User: The target is the TnpV protein from Pseudonocardia.

Target sequence: MNRYGRQAMQHWQTYLPNRYAQITNPQQHFTTLGNEVQDEIETLAADRANQEGPAGTYLDQVGRLNRIQAQAEEQVLAERVLLPPEADDPTPAEPHR

Starting minibinder: MRRLEHMSREEREALRRRVRELVERPEERGPSPEVREQLEFVANGPFVHRLWFYNQHPELFED

Backbone model:
């Protein structure tokens, strides 16, 4: 499981516990999600870098690629990983009958 | 030789390993000190750094 999968698993456990509890195989689920997130980040960053074309000096290029990477990470993590906490998700009180 | 515009996960990991191998070559068989320094930097960075370096120095990856 990569760091994105671990981050997602921790986020669900902390902020989305009822959704976490509904996952049949959490280990496999977050391994798959982490791999998808990494692939999406790397693809998005590569596509953006290709669209922008080359920058000037080597240091200018490093700065550009770092910005592109950070923006791609922020976008994909927000969409797939850092979902809003469960706001009004009461633990079902026992007696329903 | 094809330039990969859409690398698979396995290809991206292979690129990471090849950059590491180039960094660890003895000086007499490896790239110049300047290029080696850049390789060490991109080896520790995100994939997009390695993709850019690969596109700049395809000759280092052709063999």
């Amino acid at each position: 499981m990569n760091r994105y999968g671990r981050q997602a698993m921790q986020h669900w456990q902390t902020y989305l516990p009822n959704r976490y509890a509904q996952i049949t195989n959490p280990q496999q689920h977050f391994t798959t999600l982490g791999n998808e997130v990494q692939d999406e980040i790397e693809t998005l960053a590569a596509d953006r870098a290709n669209q922008e074309g080359p920058a000037g000096t080597y240091l200018d290029q490093v700065g550009r690629l770092n910005r592109i990477q950070a923006q791609a990470e922020e976008q994909v993590l927000a969409e797939r990983v850092l979902l809003p906490p469960e706001a009004d998700d009461p633990t079902p009180a026992e007696p329903h009958r | 030789m094809r330039r990969l515009e859409h690398m698979s996960r396995e290809e991206r990991e292979a690129l990471r390993r090849r950059v590491r191998e180039l960094v660890e070559r003895p000086e007499e068989r490896g790239p110049s000190p300047e290029v080696r320094e850049q390789l060490e930097f991109v080896a520790n960075g995100p994939f997009v750094h390695r993709l850019w370096f690969y596109n700049q120095h395809p000759e280092l990856f052709e063999d």

Reply: All structures and changes in binding here are predictions, not measurements.

User: Categorise the predicted effect of F to Y at binder position 41: affinity-enhancing, affinity-reducing or affinity-neutral. F41, in helix 2, rests against target V62.

Reply: Affinity-enhancing, by prediction, so this mutant becomes the parent. Y41 still touches target V62, and binder H49 now joins it. Tyrosine probably preserves the ring's fit while its hydroxyl suits a partly exposed site.

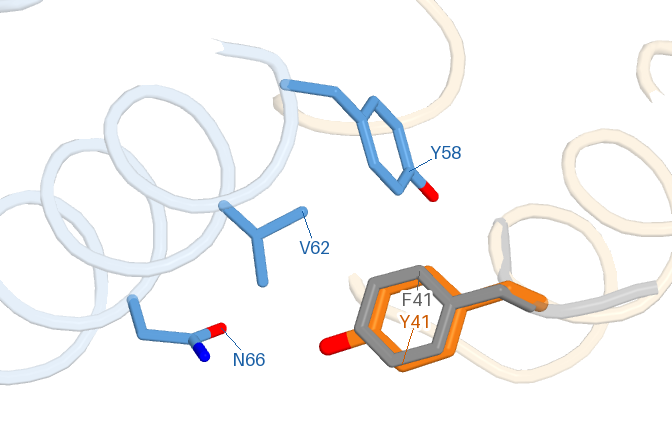
F to Y at position 41 near target Y58, V62 and N66, with the old side chain gray, the new one orange and target residues blue. Dashes in these pictures mark polar contacts in a single prediction; the text counts only contacts that most of the models share.

User: How would E to I at position 5, R to K at 16 and F to Y at 47 change the interaction? Loop residue E5 lies near target D47, R16 has no stable contact, and F47 in helix 3 leans on target E42.

Reply: They are predicted to strengthen it, and all carry forward. Y47 stays against target E42, while I5 and K16 have no lasting partners. Binder L4 gains packing and a backbone hydrogen bond with target N50, though binder L51 eases away from target A46. Removing repulsion at position 5 may help, but no replacement is isolated.

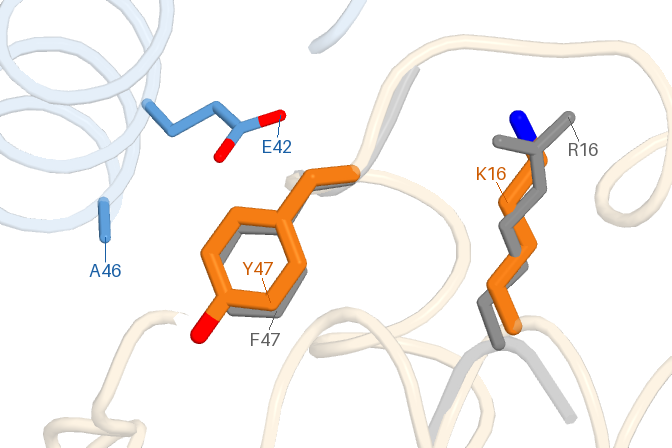
F to Y at position 47 and R to K at 16, with target E42 and A46.

User: Is the target predicted to be bound less tightly after Y to K at position 47, the ring beside its E42?

Reply: Yes, far less tightly in the prediction, so the parent stays. No reliable pose emerges. Despite the nearby acid, a flexible positive chain apparently cannot replace the broad ring.

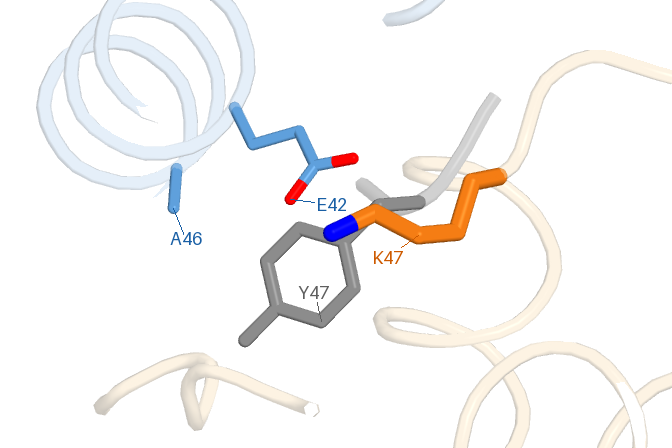
Y to K at position 47, with target E42 and A46.

User: Categorise M to V at position 1, M to L at 7 and V to A at 42. Only M1, in the opening loop, contacts the target, at P54.

Reply: Predicted to be affinity-enhancing, making this the new parent. None of the new residues holds a target contact. Binder R12 trades its salt bridge with target D39 for a hydrogen bond to target T43. These contacts do not clearly explain the gain.

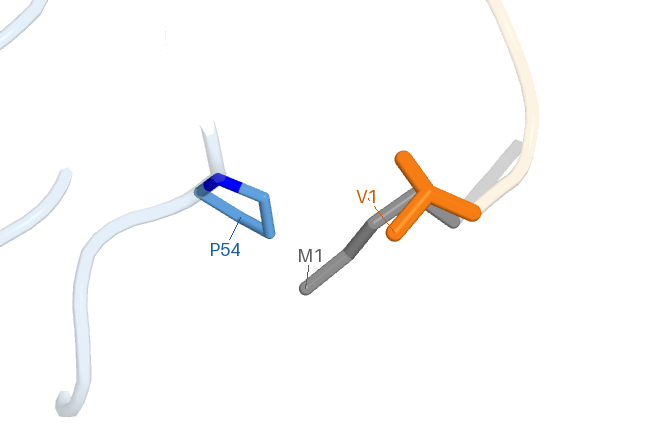
M to V at position 1, with target P54.

User: How would F to H at position 53 change the interaction? This helix 3 residue only grazes target Y58.

Reply: It would weaken it greatly, as modelled. H53 has no steady partner and the binder shifts, separating its R3 from target N50 and its W52 from target P54. F53, which is retained, may brace the binding arrangement.

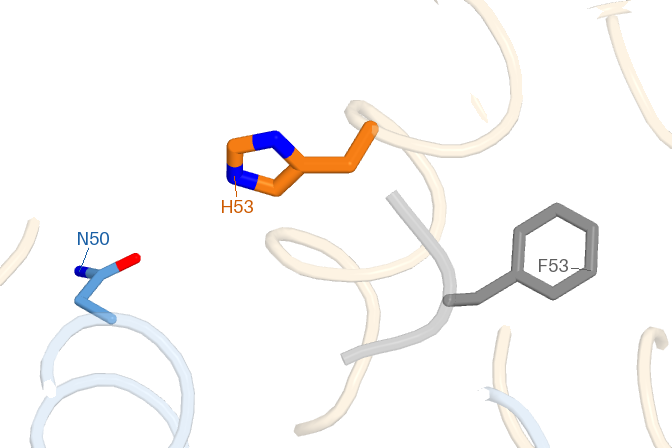
F to H at position 53 near target N50, with the old binder laid onto the new pose.

User: Is the target expected to be bound less tightly after W to E at position 52? This helix 3 tryptophan nestles among target P54, Y58, Q61 and L65.

Reply: Yes, predicted binding is much weaker, and W52 stays. E52 touches target A49 and L65 and forms a salt bridge with target R64, while binder L4 releases target N50. A charge pair seems poor compensation for a large buried ring.

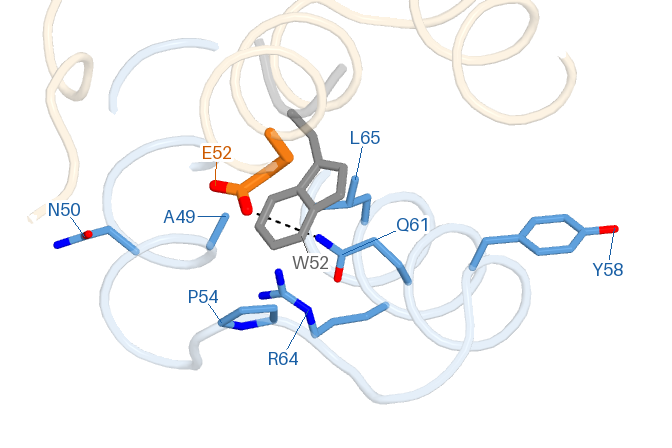
W to E at position 52, with target P54, Y58, Q61, R64 and L65.

User: Categorise Q to W at position 38, where helix 2 meets target Y58.

Reply: Strongly affinity-reducing in the prediction, so Q38 remains. W38 spreads across target Y58, Q61, V62 and L65, but binder W52 loses target Y58. The two tryptophans may compete for the same surface.

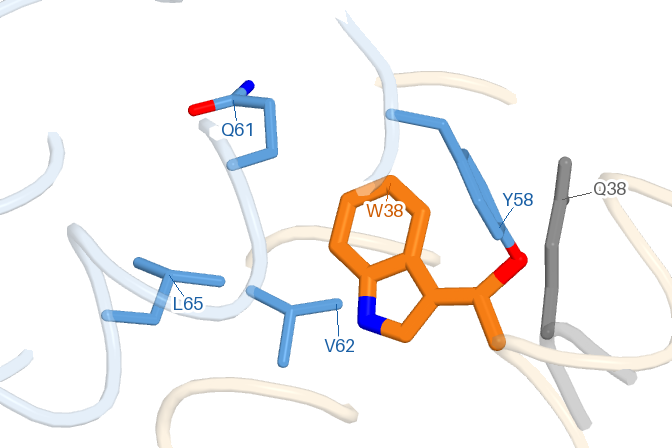
Q to W at position 38, with target Y58, Q61, V62 and L65.

User: How would R to S at position 9, R to Y at 12 and V to I at 48 change the interaction? In helix 1, R9 pairs with target D39, and R12 with target E42 and T43. V48 in helix 3 touches target A45 and L65.

Reply: They are expected to weaken it sharply, leaving the parent unchanged. I48 adds target A46, but S9 and Y12 disengage. Losing the salt bridges is a plausible cause, although crowding by I48 could contribute.

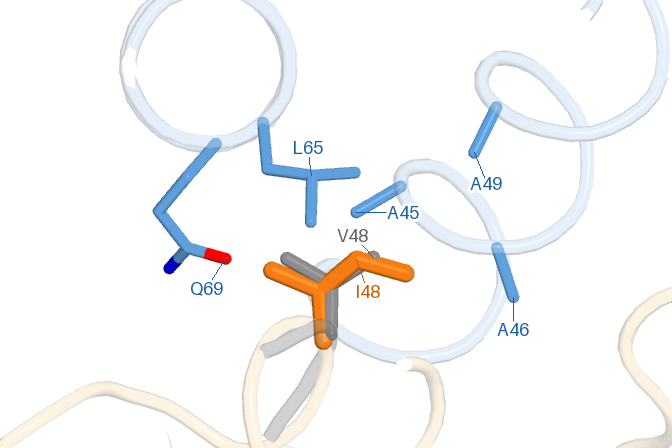
V to I at position 48, with target A45, A46 and L65.

User: Is the target predicted to be bound less tightly after V to S at position 1, R to E at 12 and Y to G at 47? V1 is unengaged, while R12 and Y47 both meet target E42.

Reply: Yes, much less tightly by prediction, and the mutant is dropped. S1 and G47 lack stable contacts, and E12 brings negative charge close to target E42. Repulsion, the missing ring and glycine's tendency to loosen helices could all matter.

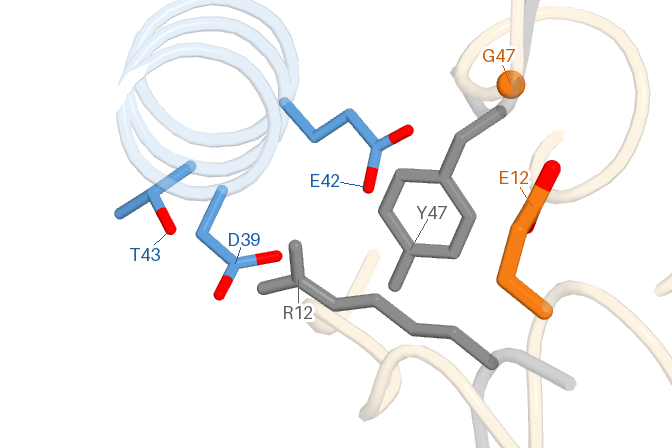
R to E at position 12 and Y to G at 47, with target D39, E42 and T43.

User: Categorise R to Y at position 12, P to V at 46 and Y to I at 47. Loop residue P46 touches target Q69, and the other two share target E42.

Reply: Computed to be strongly affinity-reducing, so none is kept. The pose is too uncertain to assign contacts. Losing both the charge and the ring that meet target E42 may be responsible, but the effects cannot be separated.

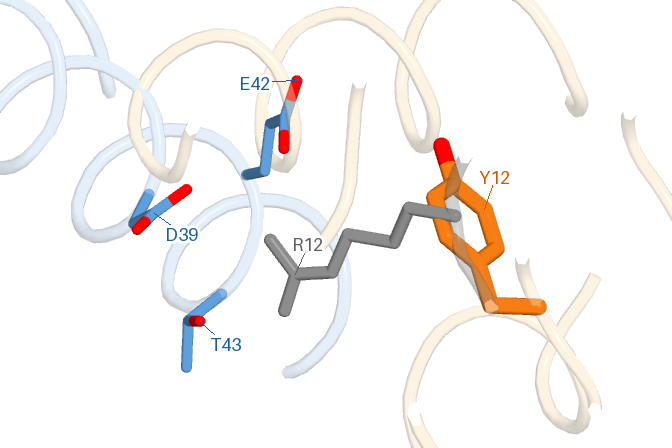
R to Y at position 12 near target D39, E42 and T43, with the mutant laid onto the parent's pose.

User: How would R to H at position 25, E to A at 37 and R to K at 50 change the interaction? They sit in a loop, helix 2 and helix 3 respectively, without lasting target contacts.

Reply: They likely wouldn't change it, the prediction suggests, and the parent stands. The new residues also stay off the target, which probably explains the tolerance.

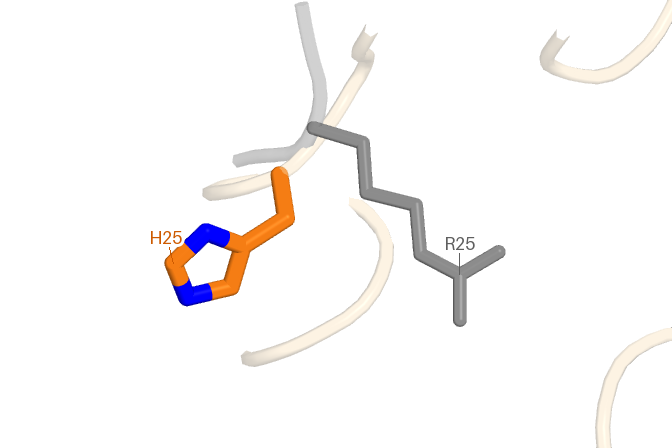
R to H at position 25, with no target residue near enough to show.

User: Is the target expected to be bound less tightly after H to Y at position 6, Q to Y at 38 and L to I at 51? H6 brushes target D47, Q38 rests on target Y58, and L51 skims target A46.

Reply: Yes, far less tightly as modelled, so these are discarded. Y6 reaches target T43, Y38 adds target V62, and I51 remains marginal. Binder W52 loses target P54. A ring at 38 may again disturb W52, though the other replacements could share the blame.

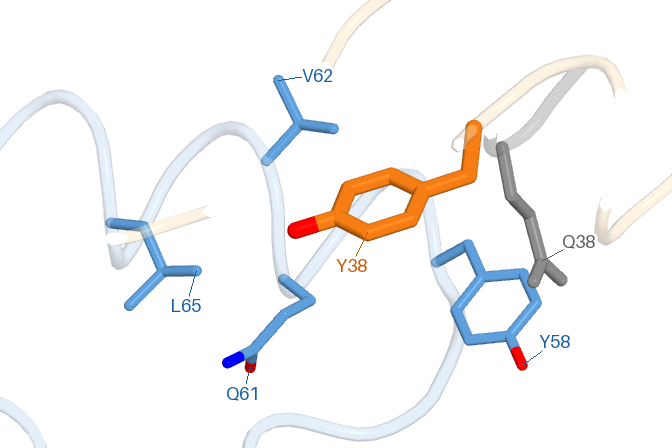
Q to Y at position 38, with target Y58, Q61, V62 and L65.

User: Categorise L to I at position 4, Y to H at 41 and V to L at 48. L4 holds target N50, Y41 meets target V62, and V48 sits against target A45 and L65.

Reply: Strongly affinity-reducing by prediction, and the parent is retained. There is no dependable pose to interpret. Even modest changes of shape or polarity may spoil a close fit, but no single cause can be identified.

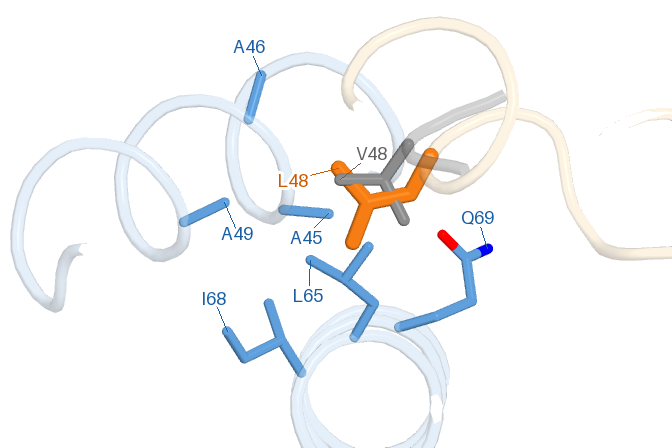
V to L at position 48, with target A45, A46, A49 and L65.

User: How would L to E at position 4, Y to F at 41 and Y to F at 47 change the interaction? Their respective target partners are N50, V62 and E42.

Reply: They would greatly weaken predicted binding and are not adopted. Both rings keep their partners, and F41 adds target Y58 and L65. However, binder R3 and E4 are detached from target N50, and binder H49 and W52 lose some packing. The loosened loop and missing hydroxyls may both count.

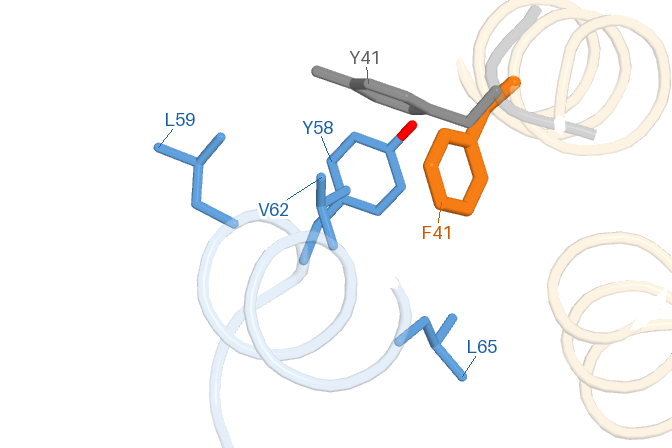
Y to F at position 41, with target Y58, L59, V62 and L65.

User: Is the target predicted to be bound less tightly after L to F at position 4 alone, where the loop holds target N50?

Reply: Yes, the computed loss is large, so L4 stays. F4 hardly reaches target N50, and the backbone hydrogen bond disappears. The ring is probably too bulky to let the loop settle.

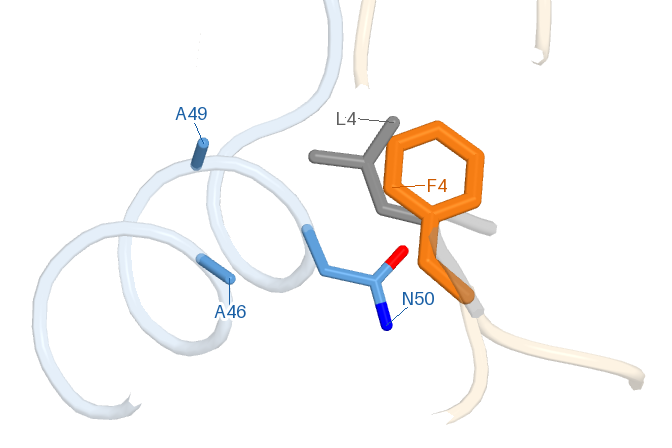
L to F at position 4, with target A46, A49 and N50.

User: Categorise V to M at position 1, Y to F at 41 and Y to F at 47. V1 has no regular partner, and the tyrosines contact target V62 and E42.

Reply: Predicted to be strongly affinity-reducing, so the parent holds. M1 is unengaged and F47 keeps target E42, but F41 leaves target V62 and merely brushes target Y58. This fits the earlier benefit of Y41 alone, without clearing the other replacements.

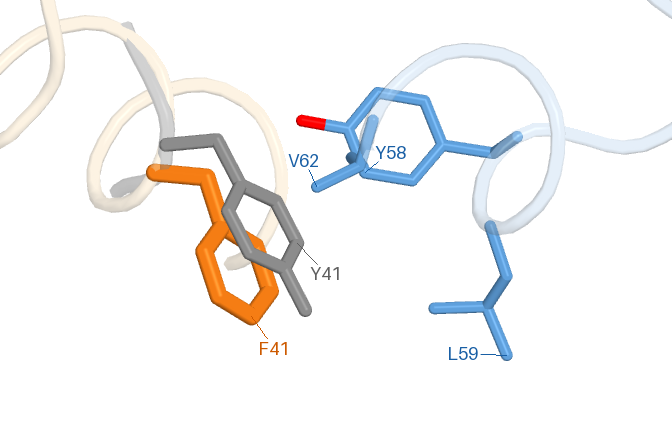
Y to F at position 41, with target Y58, L59 and V62.

User: How would K to R at position 16, Y to F at 41 and H to F at 49 change the interaction? K16 has no steady contact, Y41 touches target V62, and H49 in helix 3 lies against target V62 and L65 while hydrogen bonding to target N66.

Reply: They would weaken it severely, as modelled, and none carries forward. R16 stays free and both rings keep their packing, but F49 cannot hydrogen bond to target N66. Packing on target N50 and the bond to target T43 also go. Lost polar contacts may explain part of the drop.

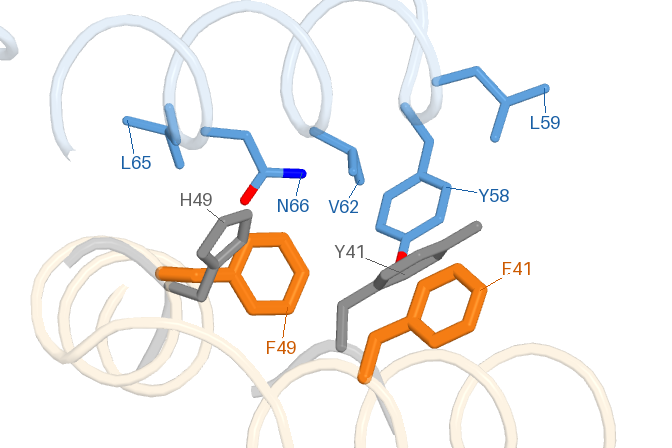
H to F at position 49 and Y to F at 41, with target V62, L65 and N66.

User: Is the target expected to be bound less tightly after P to A at position 46, beside its Q69?

Reply: No, about equally tightly by prediction, so the parent is kept. Binder A46 still touches target Q69, and binder Y41, H49 and Q56 pick up contacts without evident benefit. A small side chain appears sufficient here.

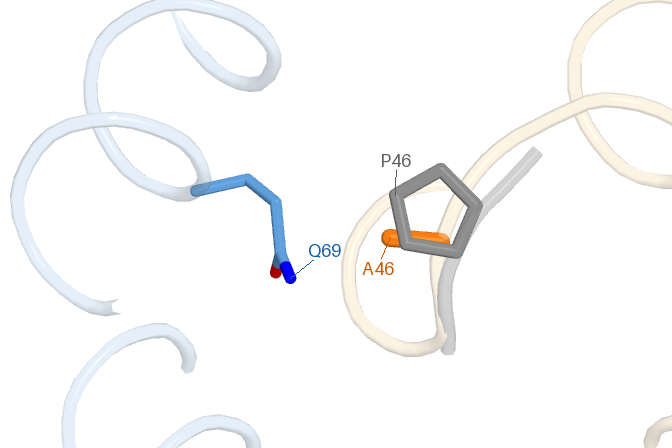
P to A at position 46, with target Q69.

User: Which design is best overall, and what does this target want from a binder?

Reply: The best is the current parent: VRRLIHLSREEREALKRRVRELVERPEERGPSPEVREQLEYAANGPYVHRLWFYNQHPELFED

It carries V1, I5, L7, K16, Y41, A42 and Y47, and is predicted to bind far better than the start, with a confidently modelled interface.

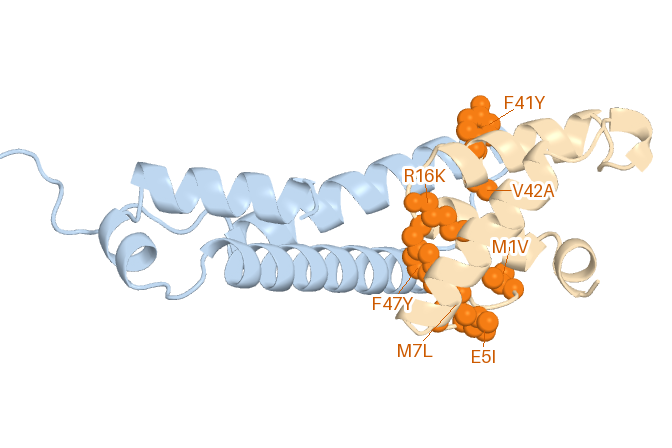
The final complex, with the target pale blue, the binder pale orange and side chains that differ from the start as orange spheres.

The predictions favor a large aromatic, binder W52, against target P54, Y58, Q61 and L65. Around it, they favor tyrosine at 41 on target V62 and keeping F53, probably as support. Compact V48 and hydrogen-bonding H49 complete this patch, while binder R9 and R12 complement acidic target D39 and E42, although the evidence for these four comes from combined replacements. Binder Y47 supplies a ring against target E42, and leucine at 4 appears to seat the loop backbone on target N50.

The predictions argue against bulky rings at binder positions 4 and 38, lysine at 47, glutamate at 52, histidine at 53, and probably any loss of positive charge at 12. Positions 25, 37, 46 and 50 tolerate some replacements. Extra contacts do not improve predicted binding when they come at the expense of the anchoring residues.